Binder Side Chains on a Basic Face of HU-beta

How does a small helical protein hold on to a surface crowded with positive charge? Lysine and arginine side chains are long, mobile and well hydrated, so a binder must offer them partners without leaving its own charges stranded. Here the basic residues also surround small patches of glycine, serine, valine and proline, where shape and polarity matter as much as charge. The target is the bacterial DNA-binding protein HU-beta, which binds and bends DNA. Both the complexes and the outcomes described here are computed from models; nothing has been measured.

The target sequence is: MNKSELIEAIANGSGVTKADASRVLDTFMTTVTDALRSGDQVVLPGFGSFSTGNRSARTGRNPQTGETIEIKASRVAKFKAGKSLKEAVQEA

The starting binder, the first baseline, is: SLEDEIVPALDDARDDLDFIRNNGKIVEKSSGRERKAAADDLEDAIDDFRKENMRALKRLARETDDPEAKRILRELIREARRRLRRAEAVIAQ

A model of the two together, with the target as the first chain:
Amino acid sequence: MNKSELIEAIANGSGVTKADASRVLDTFMTTVTDALRSGDQVVLPGFGSFSTGNRSARTGRNPQTGETIEIKASRVAKFKAGKSLKEAVQEA
Amino acid sequence: SLEDEIVPALDDARDDLDFIRNNGKIVEKSSGRERKAAADDLEDAIDDFRKENMRALKRLARETDDPEAKRILRELIREARRRLRRAEAVIAQ
């Protein structure tokens, strides 16, 4: 299922136009993006949560050369499924 | 190696504790069906933390020979216990 197919499913399921469904979906994505960028989380109870994780800087070794390498700190976007979503996936 | 496991395990546990803390806040400000769904998610996250993160941290703390790593792991385990108890209390209220 691609973005266009998702928009059509939302429009049909909620009784809104494809244009309205598209606008809402785009706003959802930008709202979640902006929240995560600012260090906030987006929690949809039962469905799941969007958050950022942190990866600390550390030293490691290149397993092929044995040389010490620097692994830079970074941030990752994460999704954690809620209980109802986990259960729904099991019903297949 | 063991060293390659410790930093990622600390990062994962800190991320998951922040998730648990934030979900506790959502439960506190929710009511009715929304609160029940949020509390169910929080309970599930606490259970996952105990089965996965806590077990991993305890194993690494037991196995590492680095005194500083052992201290950091033990400190996080203690903090995690406090946060899990706090989150459980939120569910019960």
């Amino acid at each position: 299922m691609n973005k266009s197919e998702l928009i059509e499913a939302i429009a049909n399921g909620s009784g809104v136009t494809k244009a309205d469904a598209s606008r809402v979906l785009d706003t959802f994505m930008t709202t979640v993006t902006d929240a995560l960028r600012s260090g906030d989380q987006v929690v949809l109870p039962g469905f799941g949560s969007f958050s950022t994780g942190n990866r600390s800087a550390r030293t490691g070794r290149n397993p092929q050369t044995g040389e010490t390498i620097e692994i830079k700190a970074s941030r990752v976007a994460k999704f954690k499924a809620g209980k109802s979503l986990k259960e729904a996936v099991q019903e297949a | 190696s063991l060293e390659d496991e410790i930093v990622p395990a600390l990062d994962d546990a800190r991320d998951d504790l922040d998730f648990i803390r934030n979900n506790g806040k959502i439960v506190e400000k929710s009511s009715g069906r929304e609160r029940k769904a949020a509390a169910d998610d929080l309970e599930d996250a606490i259970d996952d933390f105990r089965k996965e993160n806590m077990r991993a941290l305890k194993r690494l703390a037991r196995e590492t020979d680095d005194p500083e790593a052992k201290r950091i792991l033990r400190e996080l385990i203690r903090e995690a216990r406090r946060r899990l108890r706090r989150a459980e209390a939120v569910i019960a209220q």

The site includes the target's Arg55, Arg58, Lys78, Lys80, Lys83 and Lys86, with Val43 and Pro45 nearby. The binder meets it with two helices. On helix 1, Asp4, Asp11, Asp12 and Asp15 face the arginine side, while Phe19, Asn22 and Ile26 continue toward Val43. On helix 2, Ala37 and Ala38 sit against Pro45, and Asp41, Asp44 and Asp48 run along the lysines.

What happens if helix 1 gives up a charge while helix 2 is adjusted near Pro45, through D15L + E34D + A37S + A38S? In the baseline, Asp15 forms salt bridges with the target's Arg55 and Lys78, hydrogen-bonds to the backbone of Asn54 and packs on Gly53. Ala37 and Ala38 pack on Pro45, which Glu34 only grazes. Computed binding goes down sharply, and the baseline stays. The model settles on no reliable placement for the new side chains, so there are no contacts to interpret. Leucine's lack of charge may contribute, but the replacements cannot be separated.

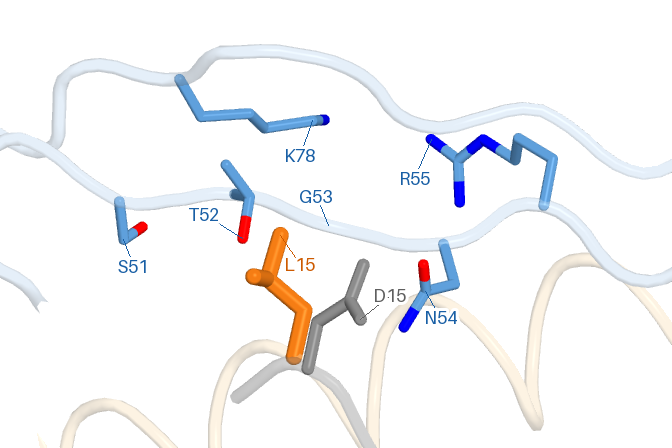
D15L in close-up, with the old side chain gray, the new one orange and the target's residues, including Gly53, Asn54, Arg55 and Lys78, blue. Throughout, dashed lines are the polar contacts of just the one model drawn; the text goes by what most predictions agree on, which may be fewer bonds.

Could a small polar side chain serve at position 15? The next trial pairs D15T with I26L, a change of shape at a residue that packs on the target's Val43. The pair underperforms the baseline in silico by a wide margin and is dropped. Thr15 still touches Gly53 and Lys78, but the salt bridges and the hydrogen bond to Asn54 are gone; Leu26 still packs on Val43. The lost charge at 15 is a plausible cause, though I26L has not been tested apart from it.

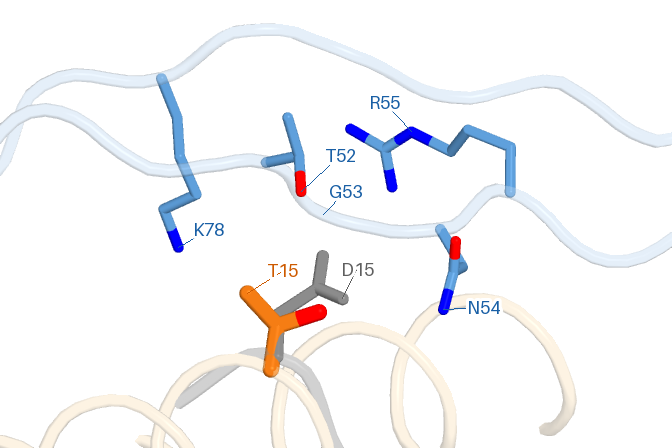
D15T in close-up, with the target's Thr52, Gly53, Asn54, Arg55 and Lys78.

What if position 15 receives a large aromatic ring and nothing else changes? D15F asks this directly, setting packing against the charge pairing of Asp15. Predicted binding is weaker, and the baseline holds. Phe15 packs on the target's Thr52, Gly53 and Lys78, so it does find a surface, but it has no charge to pair with Arg55 or Lys78. That loss probably outweighs the added packing.

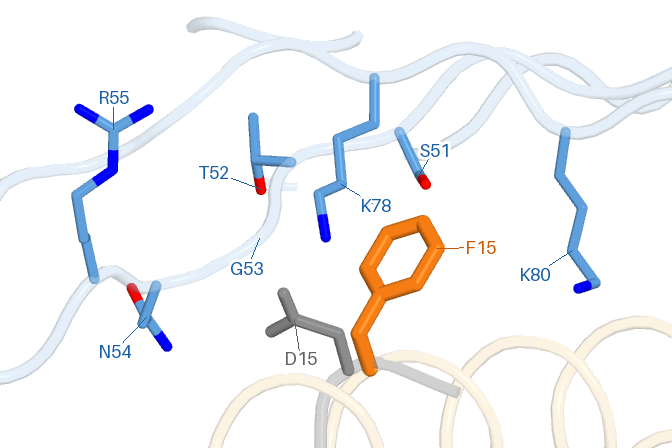
D15F in close-up, with target residues including Thr52, Gly53, Arg55 and Lys78.

Does helix 2 need a full negative charge beside Lys86? D18L + D44N tests this at Asp44, which forms a salt bridge with that lysine, and also alters Asp18, which only brushes the target's Gln41. The pair underperforms in silico, so the baseline is kept. Asn44 keeps a hydrogen bond to Lys86, and Leu18 still does little at Gln41, while the binder's Asp48 loses its salt bridge with Lys80. Trading a charged contact for a neutral one is a likely cost, but the two replacements are not isolated.

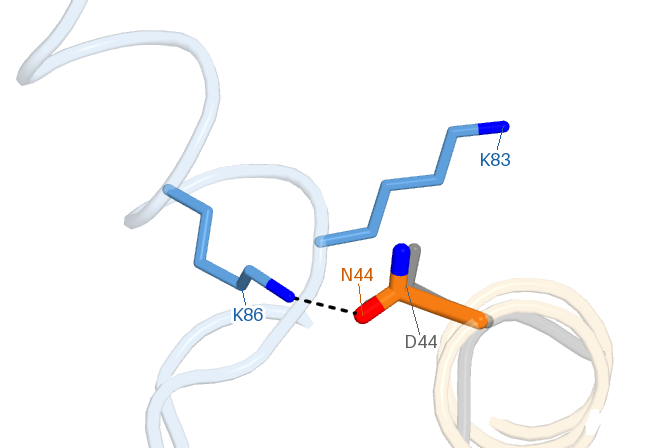
D44N in close-up, with the target's Lys83 and Lys86.

Can a longer, more flexible side chain at position 26 reach further? I26M + E34Q replaces Ile26, which packs on Val43, and Glu34, which is at the edge of Pro45. Predicted binding is essentially unchanged, and the baseline is not replaced. Met26 now packs on both Val43 and Pro45, Gln34 remains marginal, and Asp48 loses its salt bridge with Lys80. The gain in packing may simply be offset by that loss.

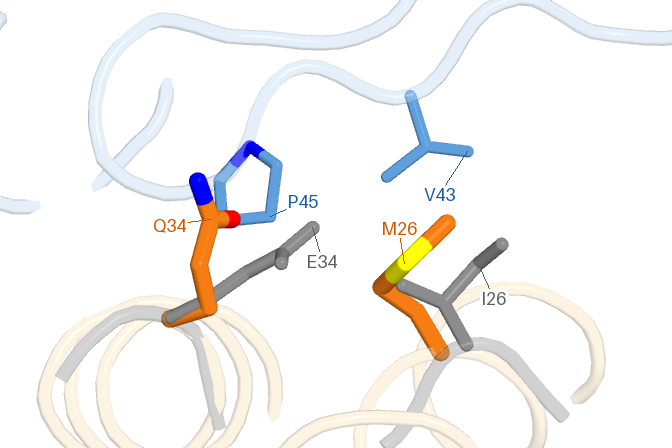
I26M and E34Q in close-up, with the target's Val43 and Pro45.

What follows from changing polarity, shape and charge together, in D15N + F19M + N23K + D44A? Asp15 and Asp44 supply the salt bridges already described, Phe19 packs on the target's Ser49 and Lys80, and Asn23 lies loosely near Gln41, Val43 and Ser49. Computed binding falls far below the baseline, which stays. The model again gives no dependable placement, so contacts cannot explain the result. One reasonable suspicion is charge: the set removes two negative side chains and adds a positive one against a basic surface.

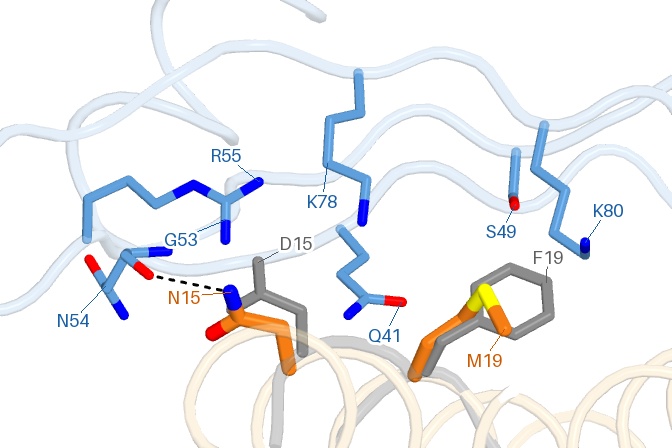
D15N and F19M in close-up, with target residues including Ser49, Gly53, Arg55, Lys78 and Lys80.

Might two big aromatic residues replace two acids on helix 1? D12Y + D15W alters Asp12, which forms a salt bridge with Arg55, along with Asp15. The pair underperforms in silico, and the baseline remains. Trp15 packs on Gly53, Asn54, Val76 and Lys78 and even keeps a hydrogen bond to the backbone of Asn54, whereas Tyr12 makes no lasting contact. Since neither ring carries a charge for Arg55, the lost salt bridges are the likelier problem.

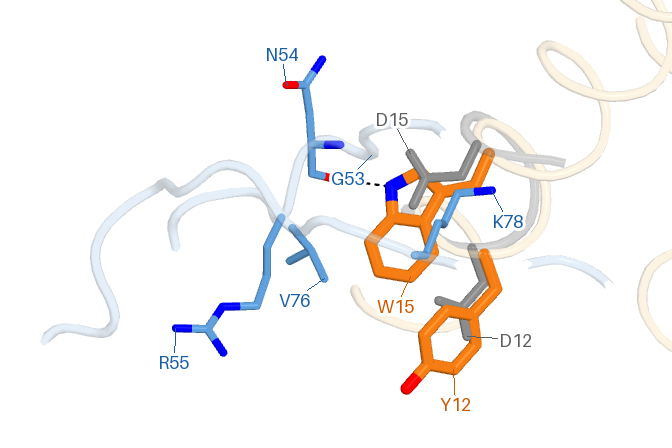
D15W and D12Y in close-up, with target residues including Gly53, Asn54, Arg55, Val76 and Lys78.

Is there room for more bulk against Pro45? A38V, made alone, enlarges a small side chain that already packs on that proline. Predicted binding is weaker, and the baseline stays. Val38 still packs on Pro45, so the contacts do not account for the drop; the extra bulk may fit less comfortably in this spot.

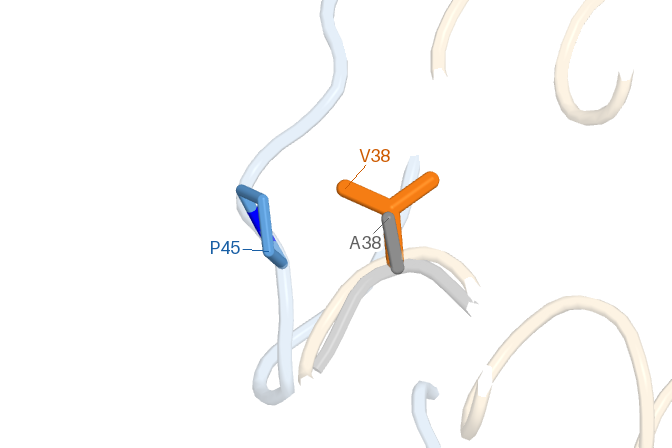
A38V in close-up, with the target's Pro45.

Can an aromatic ring stand in for an amide at position 22? N22F, also made alone, replaces a residue that packs on and hydrogen-bonds to Gln41. In silico it performs about as well as the baseline, which is therefore retained. Phe22 packs on Gln41 and Val43 but gives up the hydrogen bond, a trade that seems roughly even.

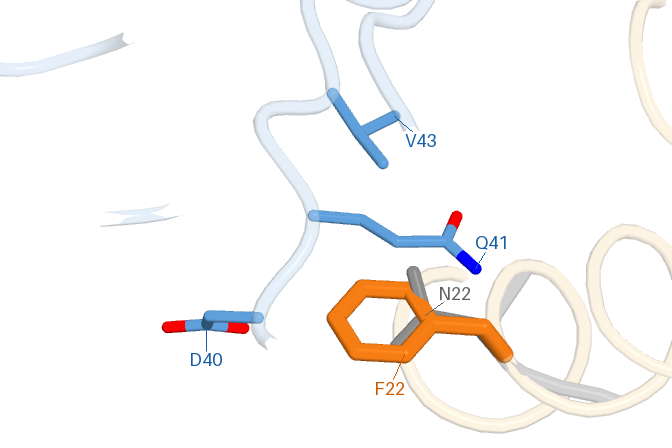
N22F in close-up, with the target's Asp40, Gln41 and Val43.

What if a small polar group meets Lys80 from helix 1 while a hydrophobic one approaches from helix 2? F19S + D48L replaces Phe19, packed on Ser49 and Lys80, and Asp48, which forms salt bridges with Lys80 and Lys86. Computed binding goes down, and the pair is not adopted. Ser19 and Leu48 make only slight contact, although the binder's Asp16 picks up a salt bridge with Lys80. Lost packing and lost charge could both matter, and this trial cannot apportion them.

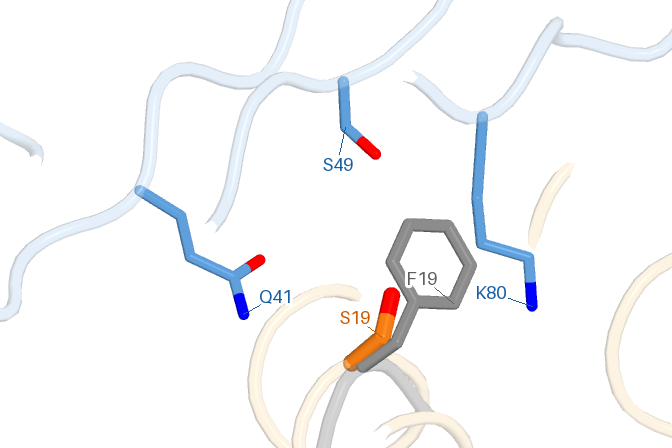
F19S in close-up, with the target's Gln41, Ser49 and Lys80.

Does position 19 need an aromatic ring, or only a greasy side chain? F19L on its own puts the question. Leu19 outperforms Phe19 in silico, and the design carrying it becomes the new baseline. Leu19 packs on Lys80 but no longer on Ser49, while the binder's Pro8 now packs on Arg58. The contacts do not fully explain the gain; a smaller hydrophobic side chain may simply suit the space better.

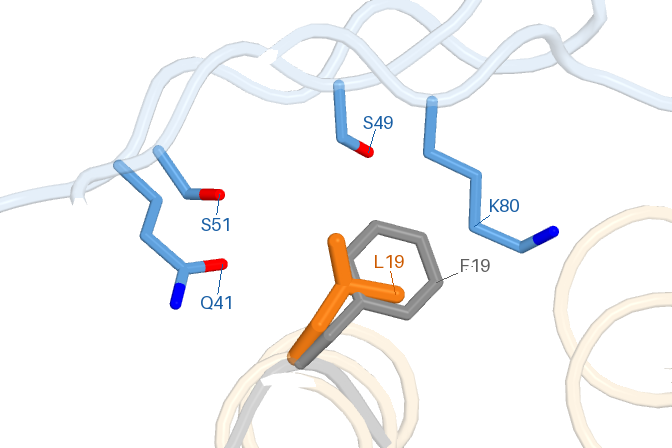
F19L in close-up, with the target's Gln41, Ser49, Ser51 and Lys80.

Starting from this baseline, can helix 1 become more polar and less charged? V7A + D15N + L19Q + N23H changes Val7, which packs on Arg58; Asp15, with its salt bridges; Leu19, on Lys80; and Asn23, which makes only light contact. Predicted binding is much weaker, and the baseline stands. Asn15 keeps Gly53 and the backbone of Asn54 but not the salt bridges. Gln19 turns to Ser51, and the binder's Asp4 loses its salt bridge with Arg58. Weaker charge pairing fits the result, without singling out one replacement.

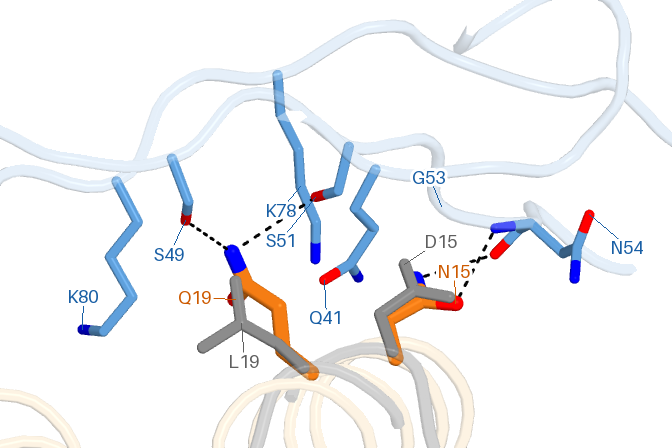
D15N and L19Q in close-up, with target residues including Ser51, Gly53, Asn54, Lys78 and Lys80.

What do two adjustments of hydrophobic size do, one on each helix? I26V + A45L trims the residue packed on Val43 and enlarges Ala45, which hardly meets Lys80. Predicted binding is stronger, and both replacements enter the baseline. Val26 still packs on Val43, and Leu45 now packs on Lys80. Asn23 gains packing on Val43 and a hydrogen bond to Ser49, while Asn22 loses its hydrogen bond to Gln41. Leu45 probably helps by covering the nonpolar part of the lysine chain, but the pair was not split.

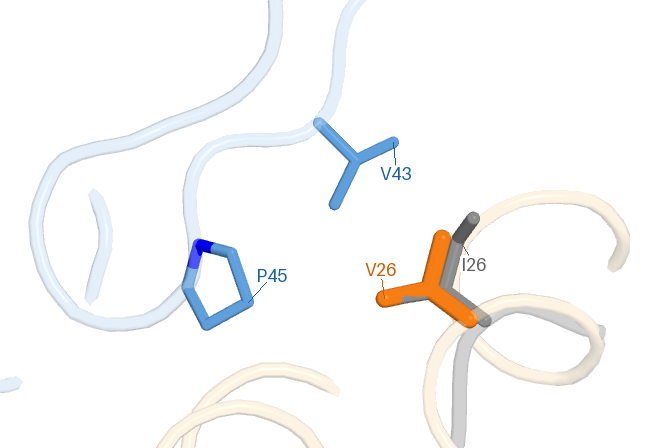
I26V in close-up, with the target's Val43 and Pro45.

Can the new baseline tolerate E3L + L19I + A38Q + D48A? Glu3 sits loosely near Thr59, Leu19 packs on Lys80, Ala38 packs on Pro45, and Asp48 pairs with Lys80 and Lys86. The set falls far short of the baseline in silico and is rejected. Ile19 packs on Ser51 instead of Lys80, Gln38 stays on Pro45, Leu3 finds no stable partner, and Ala48 barely reaches Lys86. Asp16 gains salt bridges with Lys78 and Lys80, yet these do not rescue the design. Removing acids from a basic site is one likely cost among several.

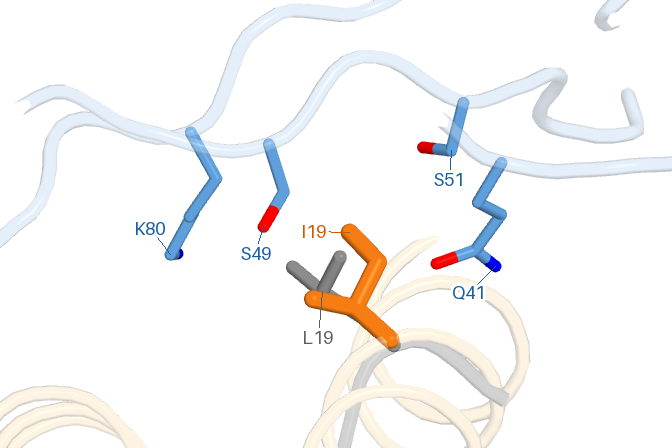
L19I in close-up, with the target's Gln41, Ser49, Ser51 and Lys80.

How much depends on Asp41 in the middle of helix 2? N22H + D41S replaces it together with Asn22, which packs on Gln41. Asp41 hydrogen-bonds to the backbones of Gly46 and Lys83 and packs on Gly82. Computed binding drops heavily, and the baseline remains. Ser41 keeps the link to Gly46 and touches Pro45 but loses Lys83 and Gly82; His22 packs on and hydrogen-bonds to Gln41. Serine's shorter, uncharged side chain may be a poor substitute here, though His22 could share the blame.

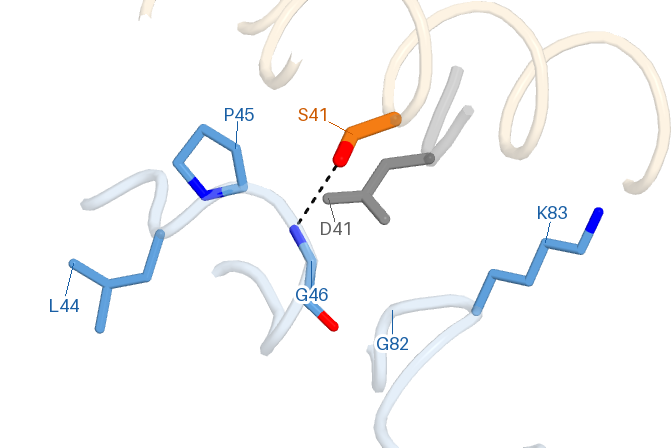
D41S in close-up, with target residues including Pro45, Gly46, Gly82 and Lys83.

Can the charges on helix 1 be rearranged? D4N + P8D + D16N + N22F removes the salt bridge between Asp4 and Arg58, replaces Pro8, which packs on that arginine, neutralizes Asp16, which lies only loosely by Lys78, and puts a ring at Asn22, on Gln41. The set outperforms the baseline in silico and becomes the new one. Asp8 forms a salt bridge with Arg58, as does the unchanged Asp11. Asn4 hydrogen-bonds to the backbone of Thr59, Phe22 packs on Asp40 and Gln41, Asn16 makes no steady contact, and Val7 leaves Arg58. Better-placed negative charge near Arg58 is a reasonable explanation, but credit belongs to the set.

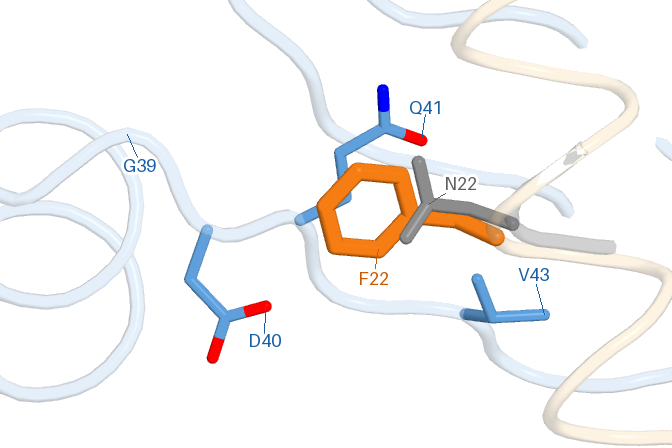
N22F in close-up, with the target's Gly39, Asp40, Gln41 and Val43.

Could large aromatic residues take over helix 2? L19Q + A38W + D41W + D44Y replaces Leu19 on Lys80, Ala38 on Pro45, Asp41 at Gly46, Gly82 and Lys83, and Asp44 at Lys86. Predicted binding is far weaker, and the baseline is unchanged. New contacts are plentiful: Trp38 packs on Val43; Trp41 on Val43, Gly48, Ser49 and Gly82; and Tyr44 on Gly82 and Lys83, with hydrogen bonds to Lys86 and the backbone of Ala81. Gln19 moves to Ser51. The loss of two negative charges may outweigh all this added surface.

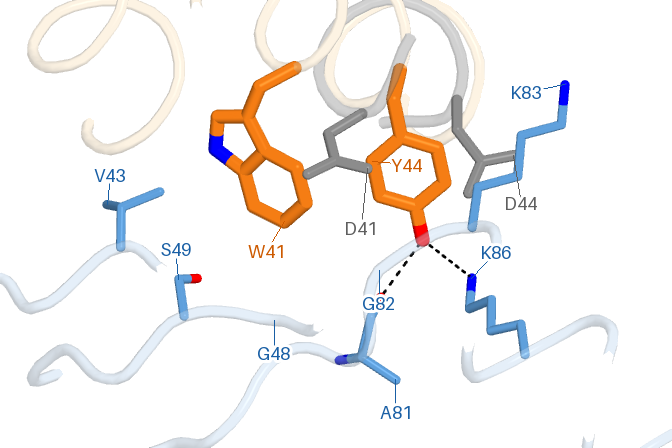
D41W and D44Y in close-up, with target residues including Val43, Gly48, Ser49, Gly82, Lys83 and Lys86.

The best design overall is therefore the one carrying D4N, P8D, D16N, F19L, N22F, I26V and A45L, and its predicted binding is much stronger than that of the starting binder.

The final binder sequence is: SLENEIVDALDDARDNLDLIRFNGKVVEKSSGRERKAAADDLEDLIDDFRKENMRALKRLARETDDPEAKRILRELIREARRRLRRAEAVIAQ

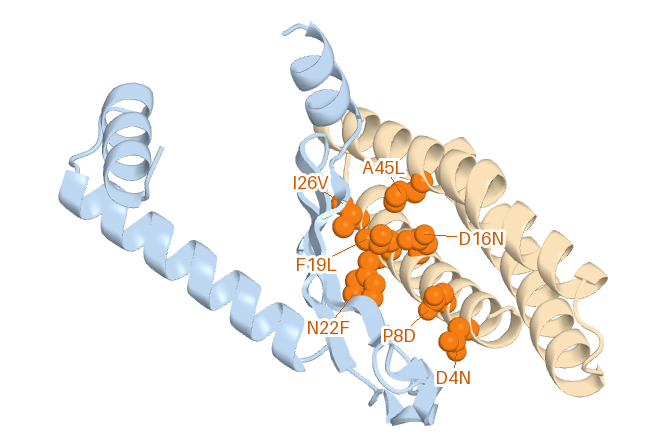
The whole final complex, with the target pale blue, the binder pale orange and the side chains that differ from the start shown as orange spheres.

What does this target want from a binder? The predictions favor, above all, acids placed where they can pair with its basic residues. Position 15 is the clearest case: leucine, threonine, phenylalanine, asparagine and tryptophan all do worse than aspartate, and phenylalanine does so alone. Asp41, Asp44 and Asp48 on helix 2, and Asp12 on helix 1, also look worth keeping, although each was replaced only alongside other residues. Near Arg58, Asp8 and Asp11 appear well placed. Not every acid matters equally, since Asp4 and Asp16 are neutralized within a set that improves the prediction.

Between the charges, modest hydrophobic side chains do well. Leucine at 19 is favored over phenylalanine in a direct comparison, while serine, glutamine, methionine and isoleucine appear there only in sets that do worse. Leu45 and Val26 arrive together in an improved design, so their separate values are unknown. Position 38, against Pro45, favors alanine: valine alone is worse, and serine, glutamine and tryptophan appear only in losing sets. Position 22 tolerates phenylalanine.

The main thing to avoid is trading a well-paired acid for a neutral side chain because it touches more surface. On this basic face, the predictions suggest that new packing rarely repays a lost charge.